Biochemist: An aspartate on a helix of the target, major capsid protein 1 from Acidianus filamentous virus 1, meets both a lysine and a tyrosine of our nanobody. Here are the sequences, each numbered sequentially rather than by an antibody scheme.

Target: MAKLNRKLRQDSTDRYKTKLYLWRNLGGLIPEDMAISVTESITADWKQYNDMMSKVRNETLDILKTNKVATEDYIGYIAFAEELAHQVWKNKNSSPDPNTANEASKTDLESKYSDVYGLDVTVLDAIYNAVIPIIMGGGS

Starting nanobody: QVQLVESGGGLVRTGGSLRLSCAASGSLSDGYAMKWYRQAPGLQREWIATISSKGRVSYASSVEGRFTGSRENEETVYLYLNNLEPEDTAVYYCEVTDYLLDENYWGQGTQVTVSS

This is the structural model for those sequences.
Amino acid sequence: MAKLNRKLRQDSTDRYKTKLYLWRNLGGLIPEDMAISVTESITADWKQYNDMMSKVRNETLDILKTNKVATEDYIGYIAFAEELAHQVWKNKNSSPDPNTANEASKTDLESKYSDVYGLDVTVLDAIYNAVIPIIMGGGS
Amino acid sequence: QVQLVESGGGLVRTGGSLRLSCAASGSLSDGYAMKWYRQAPGLQREWIATISSKGRVSYASSVEGRFTGSRENEETVYLYLNNLEPEDTAVYYCEVTDYLLDENYWGQGTQVTVSS
Repeated sequence: MAKLNRKLRQDSTDRYKTKLYLWRNLGGLIPEDMAISVTESITADWKQYNDMMSKVRNETLDILKTNKVATEDYIGYIAFAEELAHQVWKNKNSSPDPNTANEASKTDLESKYSDVYGLDVTVLDAIYNAVIPIIMGGGS
Repeated sequence: QVQLVESGGGLVRTGGSLRLSCAASGSLSDGYAMKWYRQAPGLQREWIATISSKGRVSYASSVEGRFTGSRENEETVYLYLNNLEPEDTAVYYCEVTDYLLDENYWGQGTQVTVSS
């Protein structure tokens, strides 16, 4: 229990690294002499990503309350939701077949969080189904 | 280090079947999954199936119902390819993701060729 909680806390720190990774892959490191217009673009991309993640967290919290999940497990389900959202966002923006890539991400992360961290796959499925429309949009 | 060896590929007629296997050797943590991918000429690598350490199998929609994955043991998985079509012609790869070490390992691939 204590080792799993330390791992999940470390994974939460890695969410900052994920945000930095997305920033670097969207805007790149740009010479300061080009910064004014690009800074506005980078700032907009950062805000859009943070707004997306905030909505993901809020939907996840609602699912956890509805499914009467124990509060000590919230950090694990939130970590799943954020890691999933990051992968789905990446798939949308860089995969030629985002739907298949999202299926792979779903399976990967559910295996990690259920088989390794012991979370309930039914709740993980509910989170996945809530995250997809947030990131992929209403085209379904 | 983990080494992966795929086998079971070959030439088969349309409608035929093959069994691919992937054997892992080396040190895996307790948290991993074994996956199947394929790559047809000129296309990007495509995920096909994931077999968890507990034996749970998930499939890409493109192959669900025709392909079946299974785990024989901690080190060996199979992929049964049924009702093969020429579009299934590809190099089939096994991959292991170690969730605790955040590492991926790939096999060299096995060729599957489906003739008309």

Structural biologist: That is the target's Asp108, in a mostly helical site that also includes Glu103, Thr107, Ser111 and Asp115. Every structure and outcome here is computed, and none is measured.

Biochemist: What does the first round, Y59V in the nanobody's CDR2, do?

Structural biologist: It ranks higher and becomes the working design. Tyrosine and valine both only graze the target's Glu103, and the binder's Thr50 loses its packing against target Thr107, so the contacts don't explain the gain.

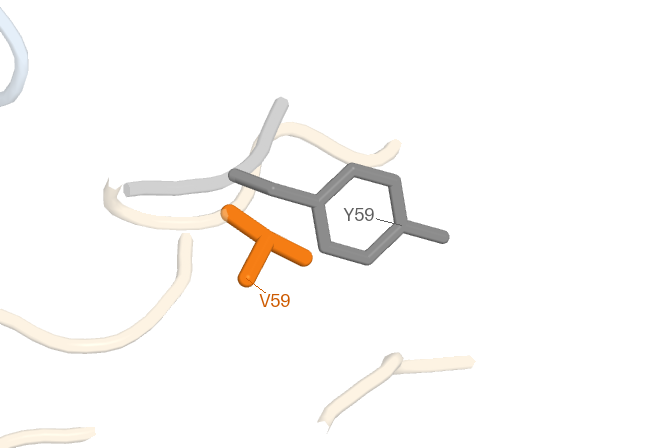
Y59V, with no target residue near enough to draw; close-ups show the old side chain gray, the new one orange and target residues blue. Throughout, dashed lines are the polar contacts of just the one model drawn; only those that persist from model to model count as bonds in the text.

Biochemist: And S52Q, in the same loop?

Structural biologist: Computed binding goes down. Ser52 hydrogen-bonds to the target's Asp115, whereas glutamine rests against target Ser111 in a shifted pose. The binder's Thr50 regains Thr107, but its Lys35 stops packing against Asp108. Glutamine is probably too long to reproduce serine's bond.

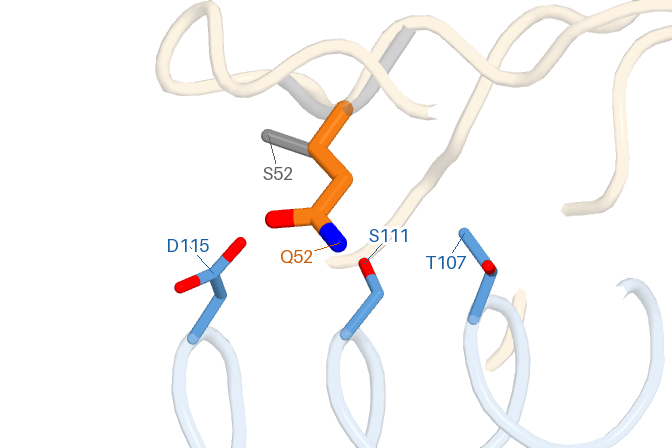
S52Q with target Thr107, Ser111 and Asp115, the old binder overlaid on the new pose.

Biochemist: How does R56S fare?

Structural biologist: It scores far below the working design. Arg56, in CDR2, forms a salt bridge with the target's Asp115, and with serine no reliable pose emerges. Losing the positive charge and its reach is the likely cause.

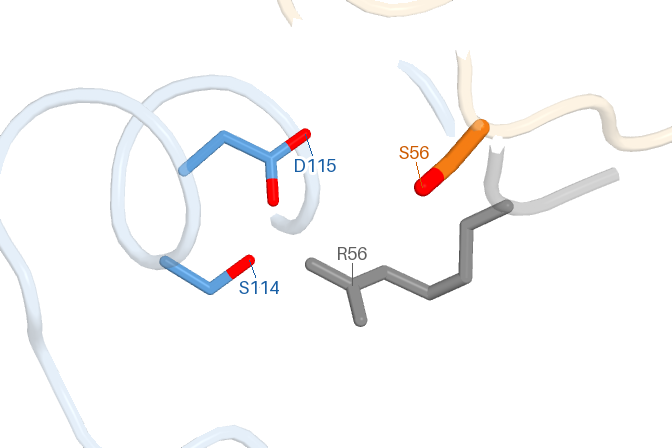
R56S beside target Ser114 and Asp115.

Biochemist: What about K35R in CDR1?

Structural biologist: It underperforms badly in silico. Lys35 packs against the target's Asp108 and forms a salt bridge with it, while arginine leaves the placement uncertain. The charge is unchanged, so I suspect the broader guanidinium group doesn't fit.

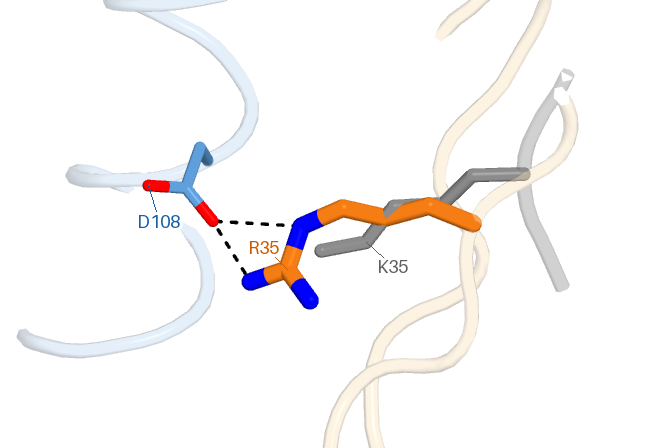
K35R beside target Asp108.

Biochemist: Back at the binder's Ser52, what happens with S52D?

Structural biologist: That comes out far behind in the prediction, without a dependable pose. A hydroxyl that donates a hydrogen bond to the target's Asp115 becomes a carboxylate that should repel it. Together with glutamine, this suggests the position needs a small donor.

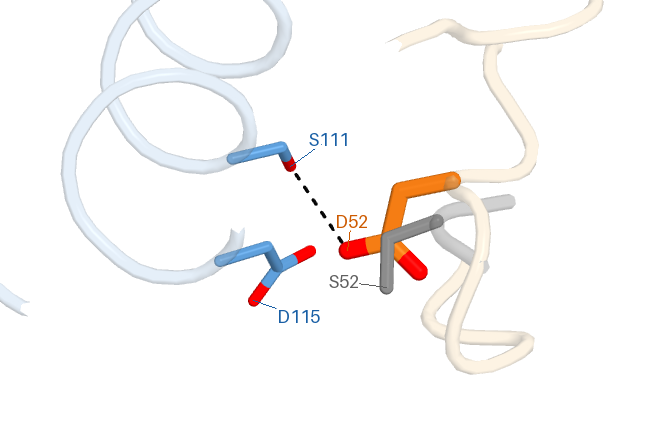
S52D beside target Ser111 and Asp115.

Biochemist: And Y99G, in CDR3?

Structural biologist: Computed binding drops sharply. Tyr99 hydrogen-bonds to the side chain and backbone of the target's Asp108, and lies against Asp108, Ser111, Lys112 and Val116. Glycine has no side chain to do any of that, and the complex no longer settles convincingly.

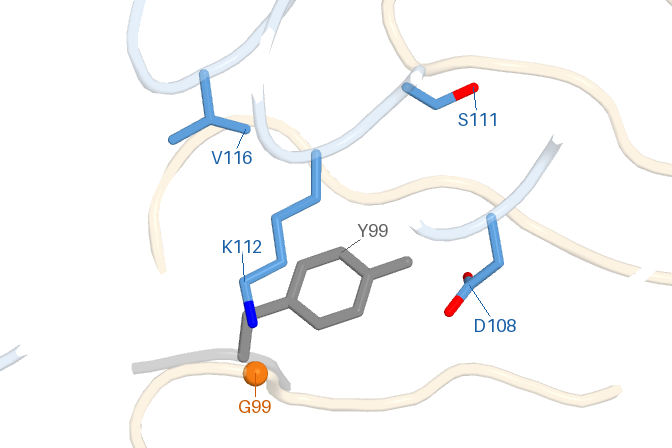
Y99G with target Asp108, Ser111, Lys112 and Val116.

Biochemist: Further along that loop, what does L101R do?

Structural biologist: It outperforms the working design in silico, so it is kept alongside Y59V. Neither leucine nor arginine touches the target consistently. Positive charge might suit this acidic site from a distance, but that is a guess.

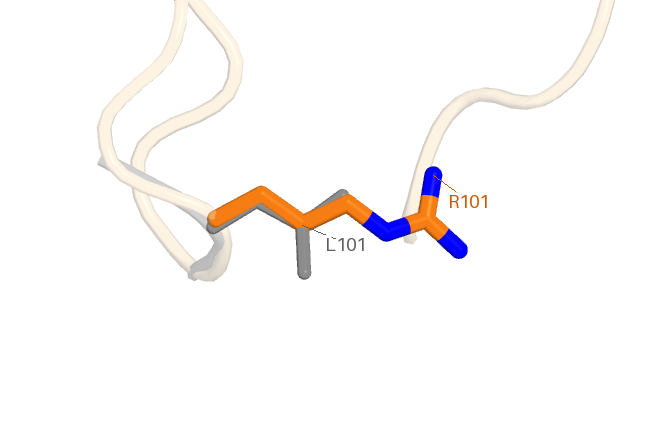
L101R, with no target residue close enough to draw.

Biochemist: How about L28I in CDR1?

Structural biologist: This mutation ranks lower. Neither isomer has a stable target contact, yet the binder's Lys54 loses a hydrogen bond to the backbone of target Asp115. Branching nearer the main chain may alter how the loops sit together.

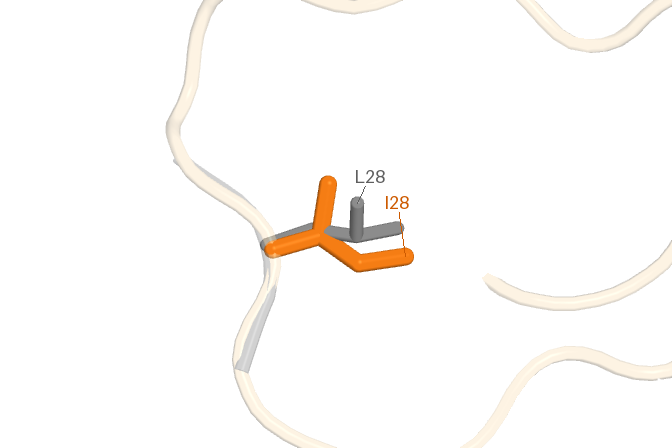
L28I, the old binder overlaid on the new pose, with no target residue in drawing range.

Biochemist: What does the next round, R56I, give?

Structural biologist: A large fall in computed binding. Isoleucine cannot replace the salt bridge to the target's Asp115, and no trustworthy pose appears. Neither a small polar group nor a hydrophobic one substitutes here, which points to the charge pair.

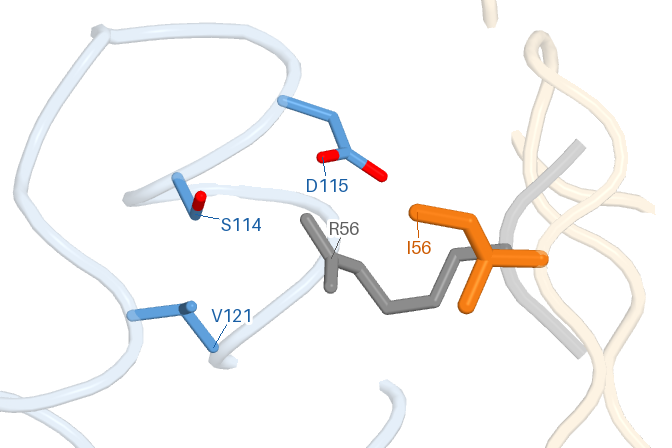
R56I overlaid on the earlier design's pose, with target Ser114, Asp115 and Val121.

Biochemist: And D30S, in CDR1?

Structural biologist: It ranks far lower. Asp30 has no lasting contact with the target, yet with serine the nanobody cannot be placed with confidence. The contacts offer no explanation, though the aspartate may support the loop's shape.

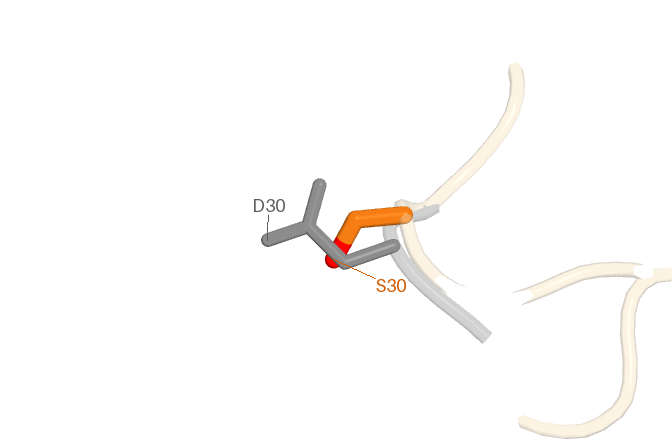
D30S overlaid on the earlier design's pose, with no target residue near enough to show.

Biochemist: What happens with Y99F?

Structural biologist: It comes out far behind in the prediction. The ring still lies against the target's Asp108, Ser111 and Lys112, but the hydrogen bonds to Asp108 and the contact with Val116 disappear. The binder's Lys54 also loses its bond to the Asp115 backbone. Only a hydroxyl is removed, so that group appears to help seat the interface.

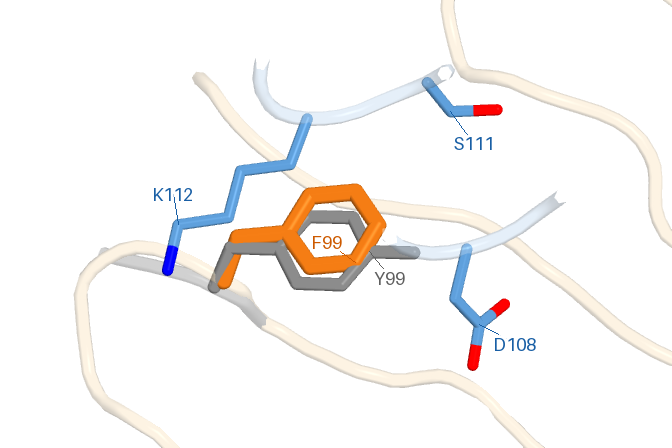
Y99F with target Asp108, Ser111 and Lys112, the old binder overlaid on the new pose.

Biochemist: How does G55D in CDR2 compare?

Structural biologist: Computed binding goes up, and the mutation joins the working design. Neither glycine nor aspartate holds a contact with the target, but the pose shifts and the binder's Tyr99 gains a hydrogen bond to target Ser111. The benefit seems indirect, perhaps because replacing a flexible glycine steadies the loop.

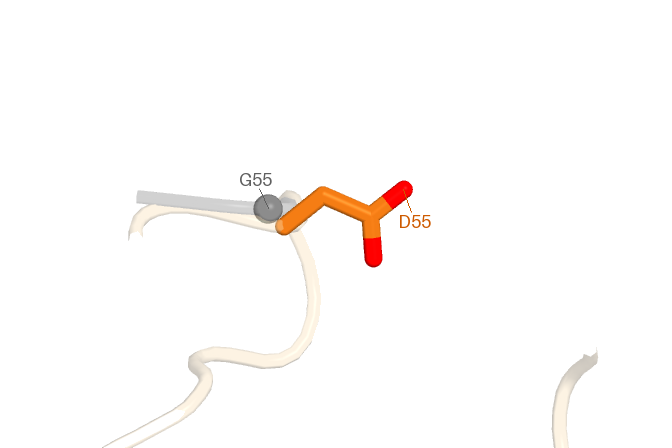
G55D, with no target residue within drawing distance.

Biochemist: And A33V, in CDR1?

Structural biologist: It scores far below the working design. Ala33 just brushes the target's Ser111, and valine yields no credible pose. There is probably too little room for the added methyl groups, so a light contact need not mean spare space.

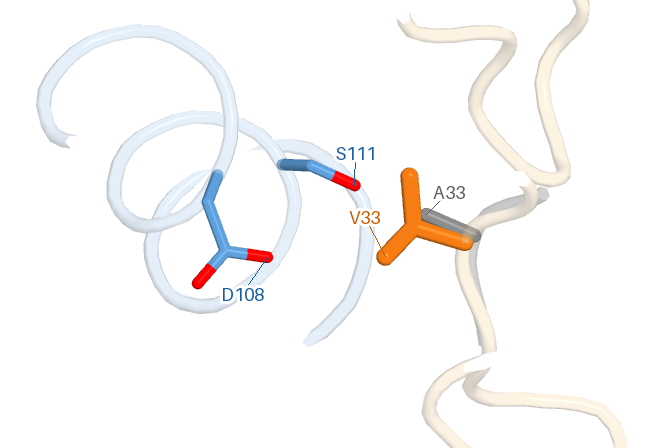
A33V overlaid on the earlier design's pose, with target Asp108 and Ser111.

Biochemist: What does S58Y do in CDR2?

Structural biologist: It underperforms by a wide margin in silico. Ser58 sits against the target's Thr107, whereas the tyrosine variant adopts a different pose in which the ring has no regular target contact. The original arrangement likely cannot accommodate that bulk.

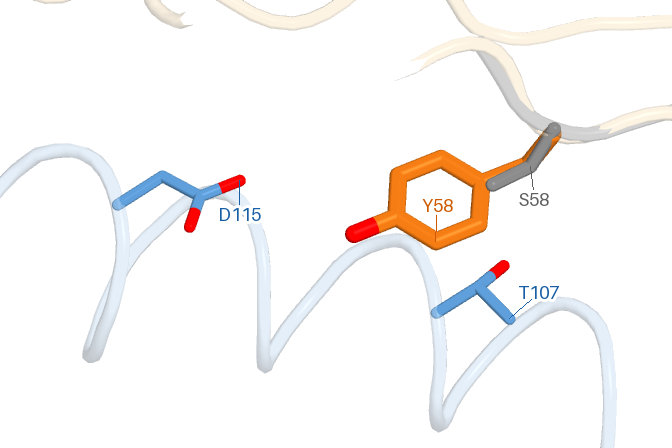
S58Y with target Thr107 and Asp115, the old binder overlaid on the new pose.

Biochemist: Returning to CDR3, what about Y99K?

Structural biologist: Computed binding falls steeply, and the pose becomes unreliable. Tyrosine's hydrogen bonds to the target's Asp108 and Ser111 go with it, as does its packing. Lysine could in principle pair with an aspartate, but apparently cannot stand in for a flat ring tipped with a hydroxyl.

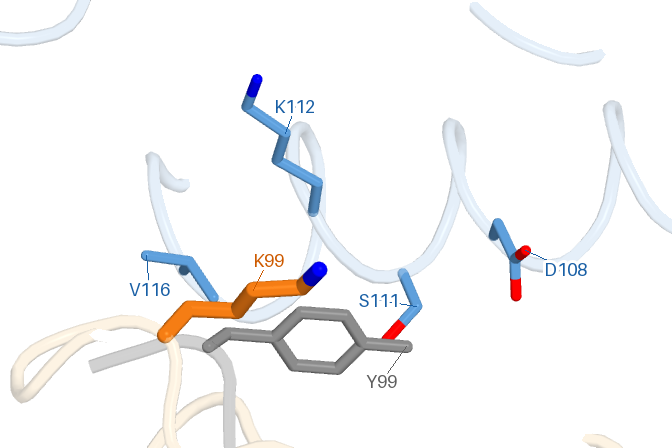
Y99K with target Asp108, Ser111, Lys112 and Val116.

Biochemist: And Y99F again, now with G55D present?

Structural biologist: It ranks lower, though less drastically than before. The pose shifts, and phenylalanine keeps its packing on the target's Asp108, Ser111 and Lys112 while losing Val116 and the hydrogen bonds to Asp108 and Ser111. In both backgrounds, the ring alone seems insufficient.

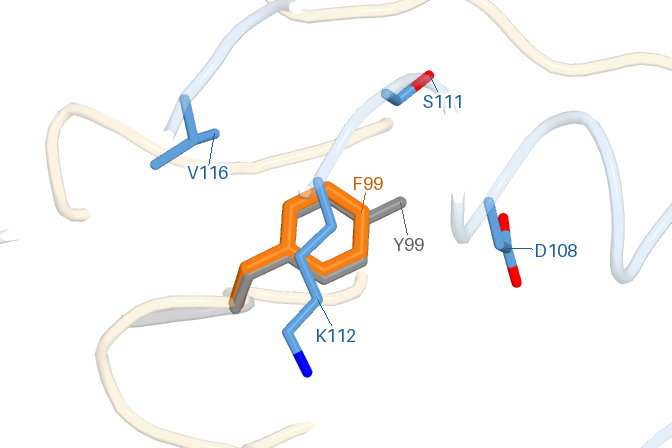
Y99F with target Asp108, Ser111, Lys112 and Val116, the old binder overlaid on the new pose.

Biochemist: What does T50N in CDR2 give?

Structural biologist: It comes out about level in the prediction, so threonine stays. In the working design Thr50 again lies against the target's Thr107. Asparagine keeps that contact and hydrogen-bonds to target Ser111, but the pose shifts and the binder's Tyr99 loses its own bond to that serine. The exchange plausibly cancels out.

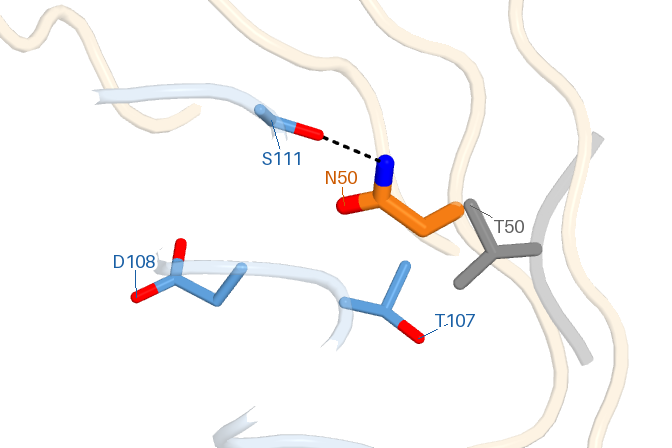
T50N with target Thr107, Asp108 and Ser111.

Biochemist: Which design is best overall?

Structural biologist: The one carrying Y59V, L101R and G55D. It ranks far higher than the start, although its predicted interface is only moderately confident.

Final nanobody: QVQLVESGGGLVRTGGSLRLSCAASGSLSDGYAMKWYRQAPGLQREWIATISSKDRVSVASSVEGRFTGSRENEETVYLYLNNLEPEDTAVYYCEVTDYLRDENYWGQGTQVTVSS

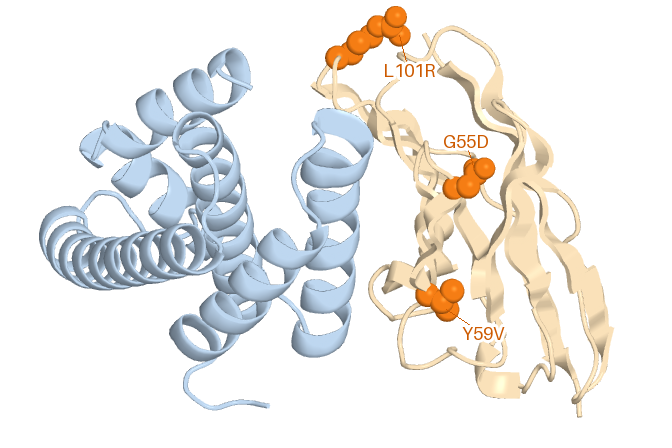
The whole final complex, target pale blue and binder pale orange, with side chains that differ from the start as orange spheres.

Biochemist: So what does this target want from a binder?

Structural biologist: The predictions favor precise partners for its aspartates. Target Asp108 takes the binder's Lys35 as a salt bridge and Tyr99 with both ring and hydroxyl. Target Asp115 takes a positive Arg56 and a small donor, Ser52, with Lys54 bonding to its backbone. Around these, the binder's Trp47, Thr50 and Ser58 cover Thr107, Ser61 hydrogen-bonds to Glu103, Gln44 meets Pro96 and Leu100 meets Val116, though of those only positions 50 and 58 are tested.

The modelled gains come from Val59, Arg101 and Asp55, which touch the target little or not at all, but the same is true of Leu28 and Asp30, and the predictions favor keeping those. They argue against added bulk at binder positions 33, 35, 52 and 58, a negative charge at 52, a neutral residue at 56, and giving up the tyrosine at 99.